The binder covered a surface built around a short, hydrophobic β-strand and its neighboring loops on the target, a fasciclin domain-containing protein from Flavobacteriaceae.

Target sequence: MKTYIKILLATCMVATLGSCSLDLQEQFNYKGETYSEEDPFENITAWDYIQSRVSNTPRDANNRFKLQSNTNELGFNGDELDLMIAAIKRVGYEDLYNQTANSGRTYLLLNNNAFTGNNSTRDIVRAIRGSQLADNSTIEPETYFDNWTPEQLNQLKAILRYHIVTDYVEQRTVPTANVFVLFKTLLPKVNLDALGAPVSLSNDMADIAFSRDGDARFTLRVNDVGSPLPATANTANLDESVRRHNYVFNNGIGHYLQEMVRYQPYTLYTNLPLD

Starting minibinder, 94 residues: GWVPDNEYISMMELDGDDDDGELRRVRAYRMRASPRQLEAIIEAFQNSGTSAKLFITRDGEDYIVRLYSSVDPDEIEIVDRLIERWREILRRGQ

Modelled complex:
């Protein structure tokens, strides 16, 4: 009895630790997530997930609310996708995020901060419109893009296509230490003439580069400094850290960005229709 | 499969504050590598002590691997040893 109890308790402790380890650790798949919080979206599409990230901020009498689009890094959650939802719906790209035929996809999730602000190369509204959507503006996201011209909507299509990578990029599979891994996106490159003017869409898709910091967070970088991309994509000071990583969907994997990245200027697509 | 060695030397200017030309040795390889072989290729690079940059592009079932290194004699020796290790990794994993 006492010997049995000690052996059973030791066996139960090992089995219990094993069971707890399976519950706690995703330990069987230690490369899965960079933090221990469980957020299992593996049974829904990227589109279902994106739509779930609507802000809960109360709306005024005109159905508008103050965007959560800027914050200090200490307090910003960064997972509100109100403007990305509206953009996808406005250009009719729901199927790019909802398809399940190809799960070898990576979706770069553009939070509200990616749309706001005054940076002409990193902030979506500024880059397309020439003027900013101010941080924390009071708007109705669902109709924000309604008055955009066909040319502006075509640039928005280009942005959305570039932020879908045609490979499954899990954070821990990206090497550190001066290694850059290139992938293709859903965005055709633009062929330029000798003066740098757009001529046509290429059959070759725009490249996107991933690298990873060796820091304790294993920060995933997109088009980081030193990436092997054209000068138009890659400025000496461009540093697009992926803010939240490894959202597994049934049709791919998601990573958040709070600024867009680019291969070529999106203005090149102004008169080159996508679809 | 193992692809032919492709080597050339080019002048490469760095963006920004390093606009002065810098002579670089560029070696490009097309390789058909398993995930395990590719991991070994990358690990050999990381452990080689080179200051080079490694660029990997997937092209269908192949990888295009480009190595940009300086032309210092010590660096050339390091890189040449690295390339020999890459050839061994690809051969043994066939």
């Amino acid at each position: 009895m006492k010997t049995y109890i000690k052996i059973l308790l030791a066996t139960c402790m090992v089995a219990t630790l094993g069971s707890c380890s399976l519950d706690l650790q995703e330990q069987f798949n230690y490369k899965g997530e960079t933090y221990s919080e469980e957020d299992p979206f593996e049974n829904i599409t990227a589109w279902d997930y994106i739509q779930s990230r609507v802000s809960n901020t109360p709306r005024d009498a005109n159905n508008r609310f103050k965007l959560q689009s800027n914050t200090n890094e200490l307090g910003f959650n960064g997972d509100e996708l109100d403007l990305m939802i509206a953009a996808i719906k406005r250009v009719g790209y729901e199927d790019l995020y909802n398809q399940t035929a190809n799960s070898g996809r990576t979706y770069l999730l553009l939070n509200n901060n990616a749309f706001t602000g005054n940076n002409s190369t990193r902030d979506i509204v500024r880059a397309i419109r020439g003027s900013q959507l101010a941080d924390n503006s009071t708007i109705e996201p669902e109709t924000y893009f309604d008055n955009w011209t066909p040319e502006q909507l075509n640039q928005l299509k280009a942005i959305l296509r570039y932020h879908i990578v045609t490979d499954y990029v899990e954070q821990r599979t990206v090497p550190t230490a001066n290694v850059f891994v290139l992938f293709k996106t859903l965005l055709p490159k633009v062929n330029l003439d000798a003066l740098g003017a757009p001529v046509s869409l290429s059959n070759d898709m725009a490249d996107i580069a991933f690298s990873r910091d060796g820091d304790a967070r294993f920060t995933l970088r997109v088009n980081d400094v030193g990436s092997p991309l054209p000068a138009t994509a890659n400025t000496a000071n461009l540093d697009e850290s992926v803010r939240r990583h490894n959202y597994v969907f049934n049709n791919g994997i998601g990573h958040y960005l709070q600024e867009m990245v680019r291969y070529q200027p999106y203005t090149l697509y102004t008169n080159l229709p996508l679809d | 499969g193992w692809v032919p060695d492709n080597e050339y030397i080019s002048m490469m200017e760095l963006d920004g504050d390093d606009d002065d030309g810098e002579l670089r040795r560029v070696r490009a390889y097309r390789m058909r590598a398993s995930p395990r072989q590719l991991e070994a290729i990358i690990e050999a690079f990381q452990n080689s002590g080179t200051s080079a940059k490694l660029f990997i592009t997937r092209d269908g079932e192949d990888y295009i691997v480009r190595l940009y290194s300086s032309v210092d004699p010590d660096e050339i020796e390091i890189v040449d040893r690295l390339i020999e290790r890459w050839r061994e990794i690809l051969r043994r994993g066939q």

At the outset, the binder's fourth strand paired through its backbone with the target segment from Asn178 to Leu182, while its first helix lay against the stretch from Pro175 to Val179. All structures and outcomes described here were computed from models of the interface, and none was measured. Each mutant was made from the baseline, the best design up to that point, and compared with it.

The first mutant, F45D/A52Y, reduced predicted binding. In the starting design, Phe45 on the binder's helix rested against target Asn178 and Val179, while the loop residue Ala52 only grazed Asn178. The mutant could not be placed reliably, so its contacts were unknown. A charge next to a valine was plausibly unfavorable, but the bulkier tyrosine may also have contributed.

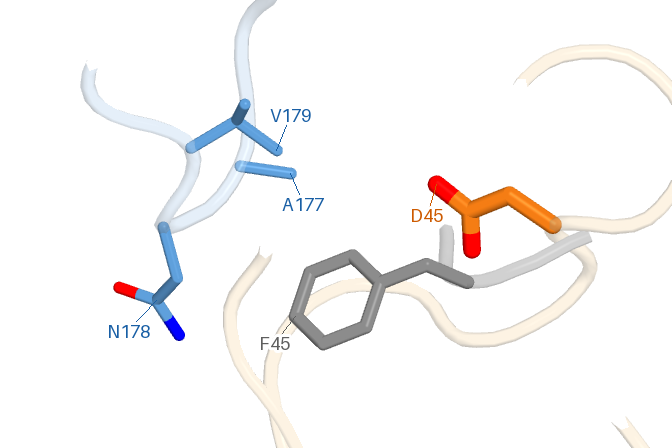
F45D, overlaid on the earlier pose, with the old side chain gray, the new one orange, and target Ala177, Asn178 and Val179 blue. Here and below, any dashes link polar atoms that lie close in one sampled model; the text counts only contacts that most of the models share.

With R66E/S70I, predicted affinity rose sharply. Both positions lay on the binder's fifth strand, where Arg66 had brushed target Leu182 and Pro228, and neither new side chain kept a steady contact. The binder shifted, however, bringing its helix residues Leu38 and Glu39 against target Tyr30, with Glu39 also reaching Lys31. That wider footprint may explain the gain, although the contacts did not reveal which substitution caused it. Both entered the baseline.

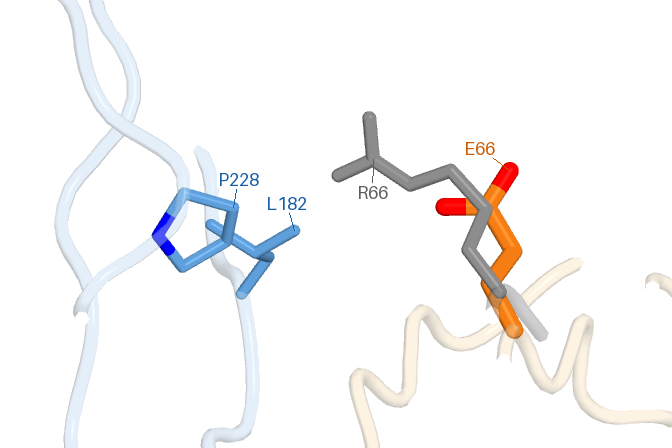
R66E, shown with target Leu182 and Pro228.

I42F/L54M greatly reduced predicted binding. Binder Ile42 had fitted against target Tyr30 and Pro175, while Leu54 made backbone hydrogen bonds to target Asn178 and Phe180 and touched Val179. No dependable binding arrangement emerged for the mutant. Both replacements were hydrophobic, which suggested a problem of shape at one position or both.

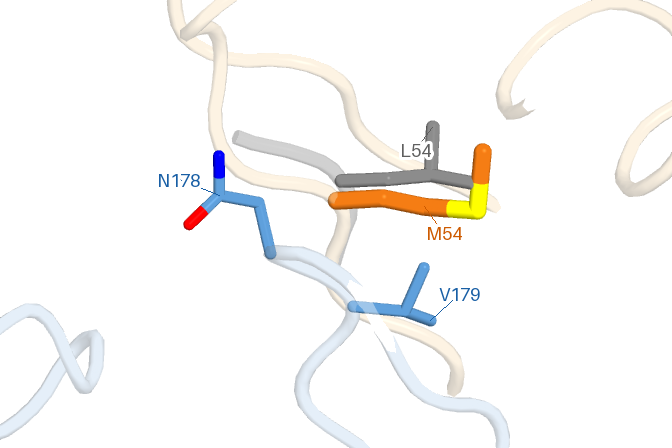
L54M, overlaid on the earlier pose, with target Asn178 and Val179.

When I42M was tried alone, predicted affinity fell steeply. Met42 kept target Pro175 and reached Val179 but lost Tyr30. The binder moved, and its Leu38 and Glu39 also gave up their contacts. The compact, branched isoleucine probably seated the helix against the target's Tyr30 loop better than a flexible methionine could.

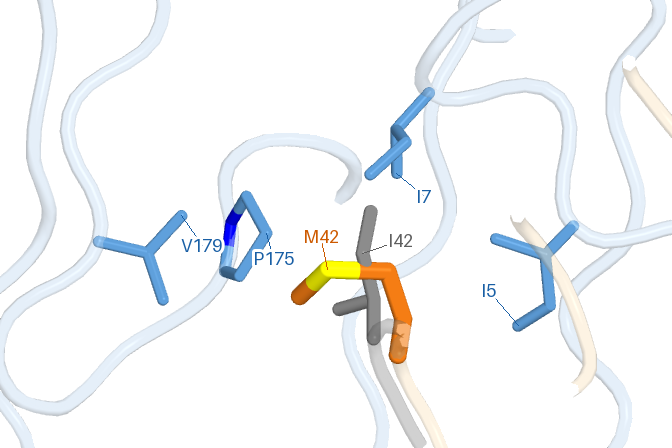
I42M, with the old binder overlaid on the new pose, among target Ile5, Ile7, Pro175 and Val179.

F45G/F55W brought a large fall in predicted affinity. Gly45 had no side chain to cover target Asn178 and Val179, and binder Leu54 lost Val179 too. On the fourth strand, Trp55 retained the contacts with target Phe180 and Pro228 and added a hydrogen bond to the Gly226 backbone. The glycine, which also tends to destabilize helices, was the likelier cause, though neither substitution was tested alone.

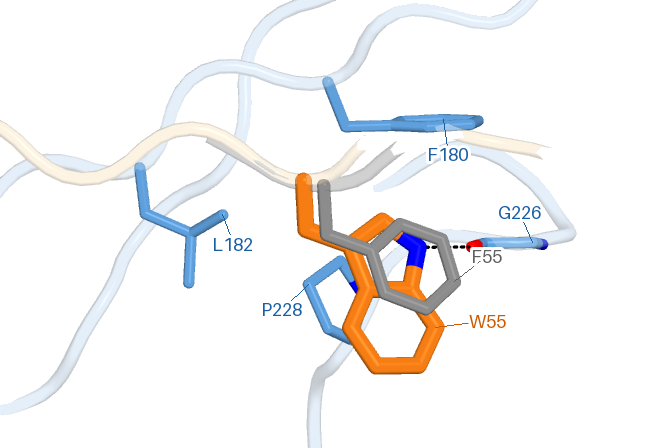
F55W, with the old binder overlaid on the new pose, beside target Phe180, Leu182, Gly226 and Pro228.

For E39S/I56P, predicted binding was much reduced. Binder Pro56 still touched target Val179 and Val181, but proline has no amide hydrogen to donate, and the backbone bond to Phe180 disappeared. The short Ser39 lost target Tyr30 and Lys31. In the shifted complex, binder Thr57 met Leu182, but Leu38 and Tyr63 left the target's Tyr30 loop. Either the weaker strand pairing or the looser helix could have been costly.

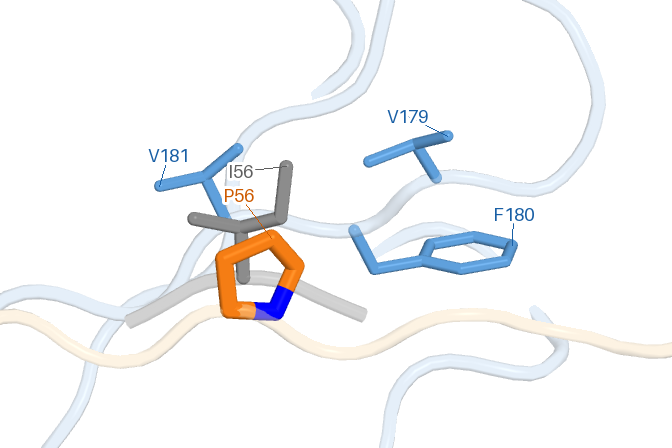
I56P, with the old binder overlaid on the new pose, against target Val179, Phe180 and Val181.

S51K improved predicted binding and was carried forward. This binder loop position made only glancing contact with target Asn178, whether it held serine or lysine, so the contacts left the gain unexplained.

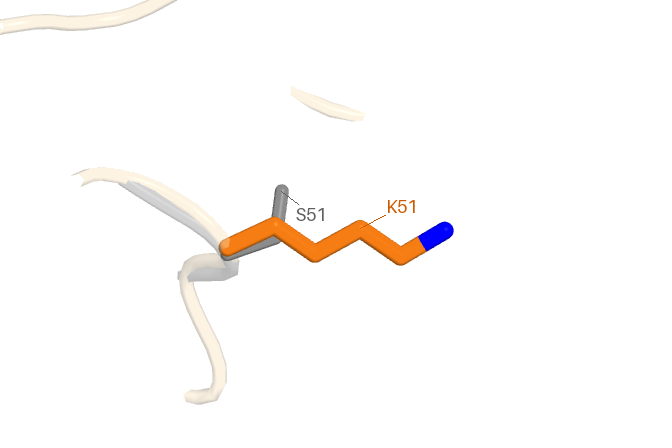
S51K, with no target residue near enough to be drawn.

The next mutant, F55A/R58K, lowered predicted affinity substantially. Binder Ala55 kept target Pro228 but lost the aromatic contact with Phe180. Further along the strand, Arg58 had formed salt bridges with target Glu26 and Asp167, whereas Lys58 lay against Met13 instead. The binder shifted, its Lys53 gaining a hydrogen bond to target Gly226 as Leu38 and Glu39 disengaged. Keeping the positive charge was not enough to keep the salt bridges, at least alongside the alanine.

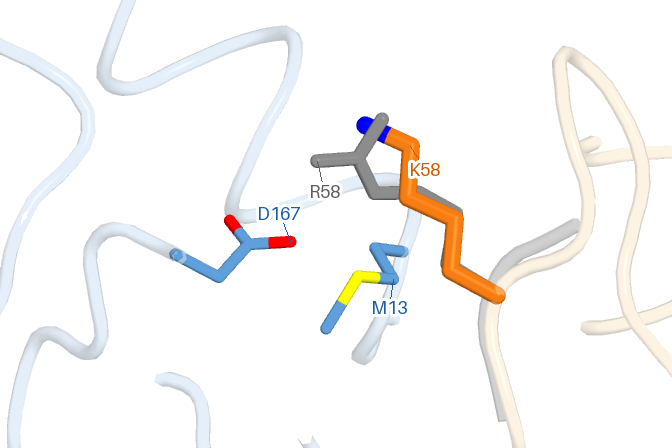
R58K, with the old binder overlaid on the new pose, shown with target Met13 and Asp167.

With D17F/I56V, predicted affinity rose. On the binder's second strand, Asp17 had made no lasting contact. Phe17 leaned on target Ala231 and hydrogen-bonded through its backbone to Ser227 and Leu229, while the backbone of binder Asp18 also reached Ser227. The smaller Val56 lost target Phe28 and Val179 but kept Val181 and the strand pairing. Elsewhere, binder Ile42 gained target Val179 and Lys53 gained Asn178, while Phe55 left Pro228. Closer engagement of the Ser227 loop seemed the likely benefit, but the credit belonged to the pair, and both joined the baseline.

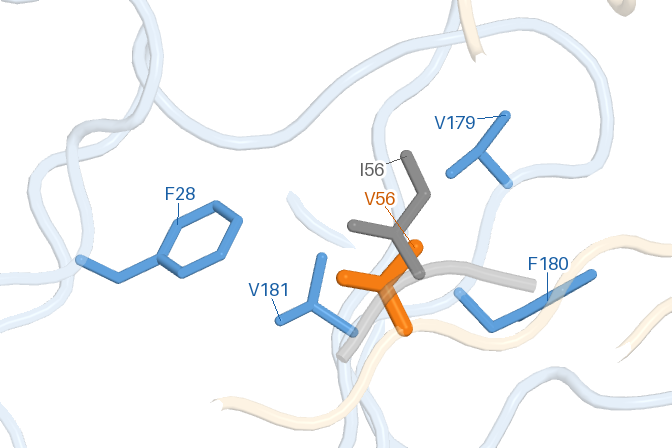
I56V, shown with target Phe28, Val179, Phe180 and Val181.

D15L/Y68F left predicted binding essentially unchanged, and the baseline stayed as it was. Binder Phe68 met target Pro230 just as tyrosine had, suggesting that the hydroxyl was dispensable. On the second strand, Leu15 lost the backbone hydrogen bonding to target Ala231, with no evident net cost.

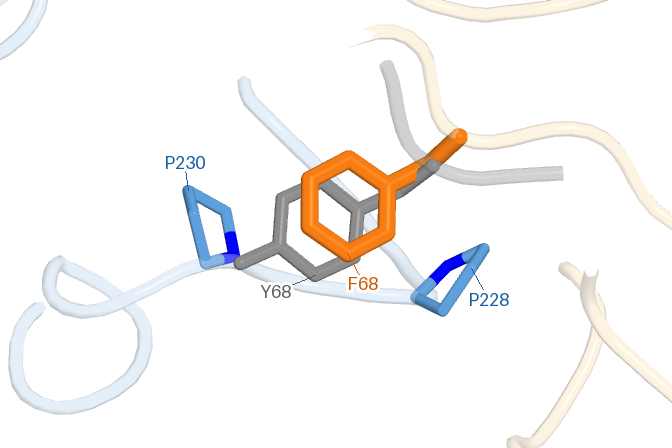
Y68F beside target Pro228 and Pro230.

After L54A/F55H, predicted affinity fell markedly. Binder Ala54 preserved the backbone pairing but no longer reached target Val179. His55, smaller and more polar than phenylalanine, kept target Phe180 but exchanged Leu182 and Val225 for Pro228. As the binder moved, its Phe17 and Asp18 lost their bonds to Ser227, and Glu39 lost Tyr30. Strand pairing apparently needed hydrophobic side chains to support it.

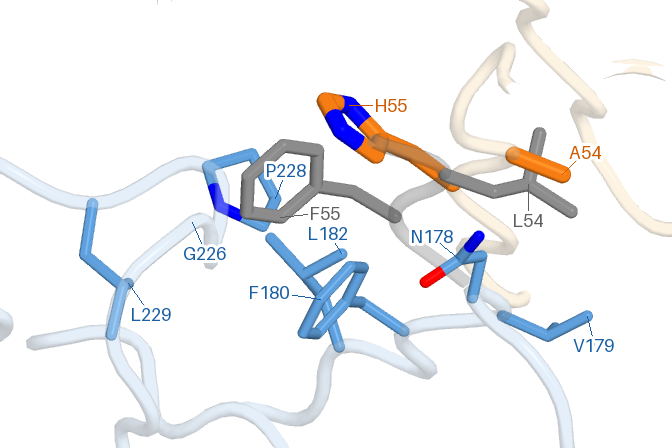
L54A/F55H among target Asn178, Val179, Phe180, Leu182 and Pro228.

The single substitution K53F strongly reduced predicted binding. Binder Lys53 had stretched along target Asn178, Phe180, Ser227 and Pro228 and hydrogen-bonded to the backbone of Gly226 and Ser227. Phe53 kept only Asn178 and Phe180, and the binder adopted a different pose. Lysine probably suited this spot because it combined a nonpolar stem with a tip that could donate hydrogen bonds, which a phenyl ring cannot do.

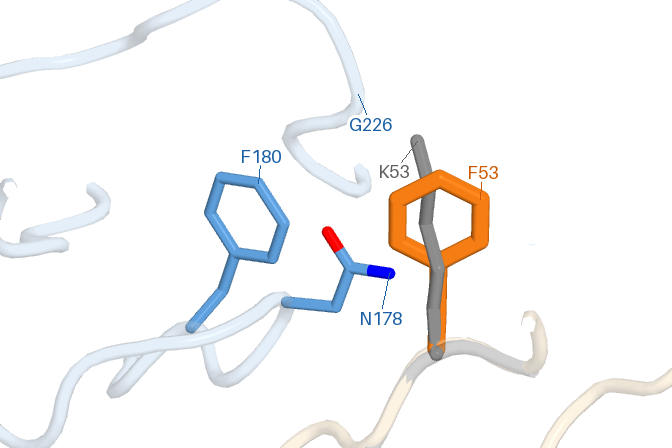
K53F, with the old binder overlaid on the new pose, near target Asn178, Phe180 and Gly226.

D18E/T57E caused a steep fall in predicted affinity. Binder Thr57 had only skimmed target Leu182. Glu57 made fuller contact but brought its negative charge close to target Asp207, where repulsion was likely. The binder also shifted, and neither Glu18 nor Phe17 bonded to target Ser227. Binder Phe55 regained Pro228, but Ile42 lost Val179 and Lys53 lost Asn178. The effects of the two glutamates could not be separated.

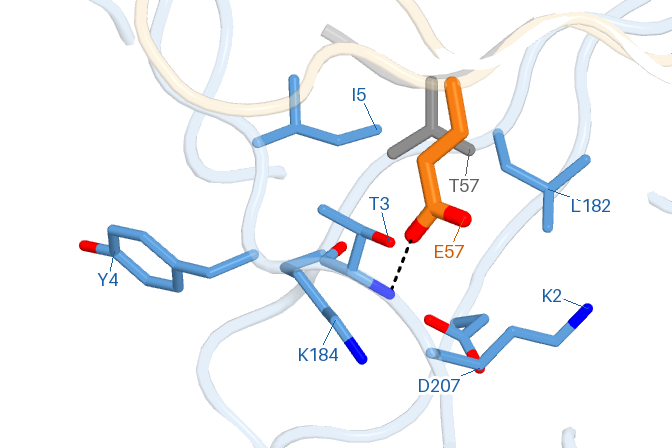
T57E, with surrounding target residues including Leu182, Lys184 and Asp207.

With G16M, predicted binding was reduced. Gly16, on the binder's second strand, had lightly touched target Leu229, Pro230 and Ala231, whereas methionine found no stable partner. The binder moved, separating its Asp18 from target Ser227, Lys53 from Asn178 and Tyr63 from Tyr30. Glycine's small size or flexibility may have let the strand approach the target loop.

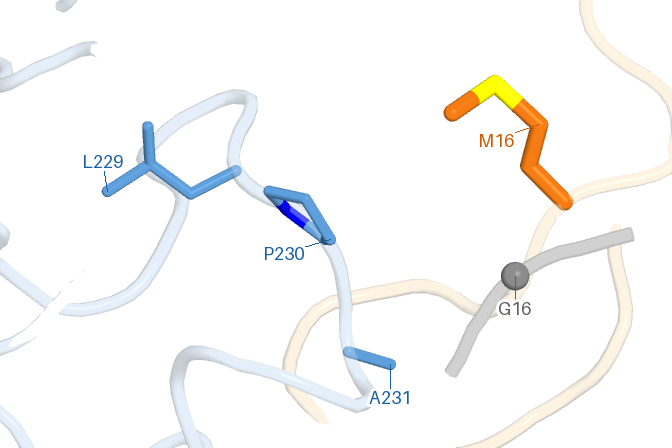
G16M alongside target Leu229, Pro230 and Ala231.

A52Y/F55Y reduced predicted binding by a wide margin. Binder Tyr52, like alanine, scarcely reached target Asn178. Tyr55 kept target Phe180 but traded Leu182 and Val225 for Pro228, and in the shifted complex binder Phe17, Asp18 and Lys53 all lost hydrogen bonds to Ser227. The added hydroxyl may have been ill suited to that hydrophobic patch, although A52Y had appeared in an earlier unfavorable pair and could not be ruled out.

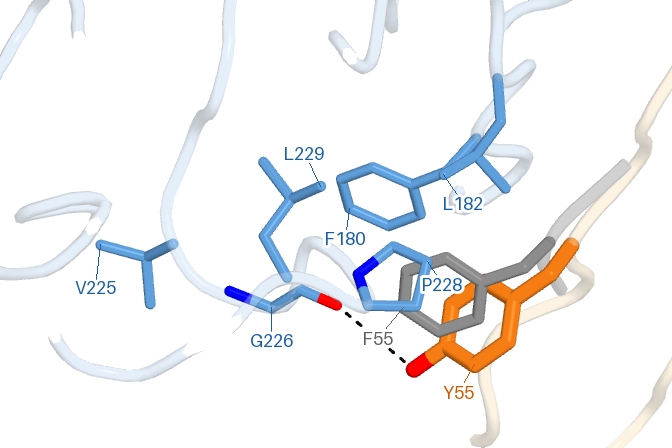
F55Y among target Phe180, Leu182, Val225 and Pro228.

The best design overall carried D17F/S51K/I56V/R66E/S70I. Its predicted binding was greatly improved over the start, and its interface was modelled with confidence.

Final sequence: GWVPDNEYISMMELDGFDDDGELRRVRAYRMRASPRQLEAIIEAFQNSGTKAKLFVTRDGEDYIVELYSIVDPDEIEIVDRLIERWREILRRGQ

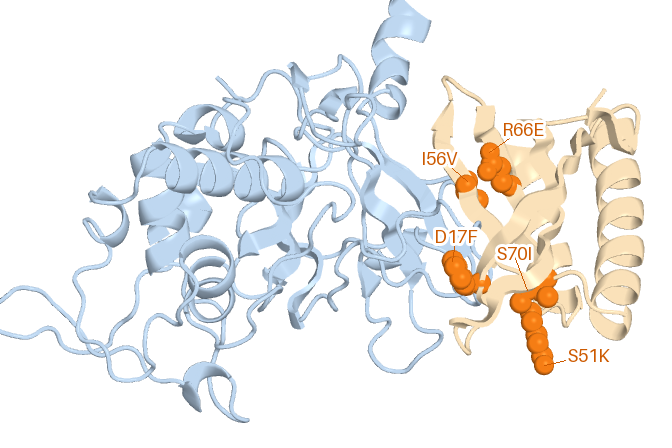
The final complex, with the target pale blue, the binder pale orange, and side chains that differ from the start as orange spheres.

The predictions favored a binder whose positions 54 and 56 paired through the backbone with the target strand, with leucine at 54, phenylalanine at 55 and a branched hydrophobic residue such as valine at 56. Flanking these, binder Lys53 hydrogen-bonded to a target loop and Arg58 formed a salt bridge with target Asp167. On the helix, they favored Ile42 and Phe45 over the patch around target Val179, with Leu38 and Glu39 reaching Tyr30. Against the target loop from Ser227 to Ala231, the preferred arrangement had Gly16, Phe17 and Asp18, along with an aromatic ring at 68. Binder Lys51, Glu66 and Ile70 accompanied gains for less clear reasons, though Ile70 touched target Pro228 in the final model.

The clearest substitutions to avoid, each tested alone, were methionine at 16 or 42 and phenylalanine at 53. With less certainty, because they came in pairs, the predictions also disfavored proline in the pairing strand, an acidic residue near target Asp207, replacement of Arg58, and smaller or more polar side chains at binder positions 45, 54 and 55.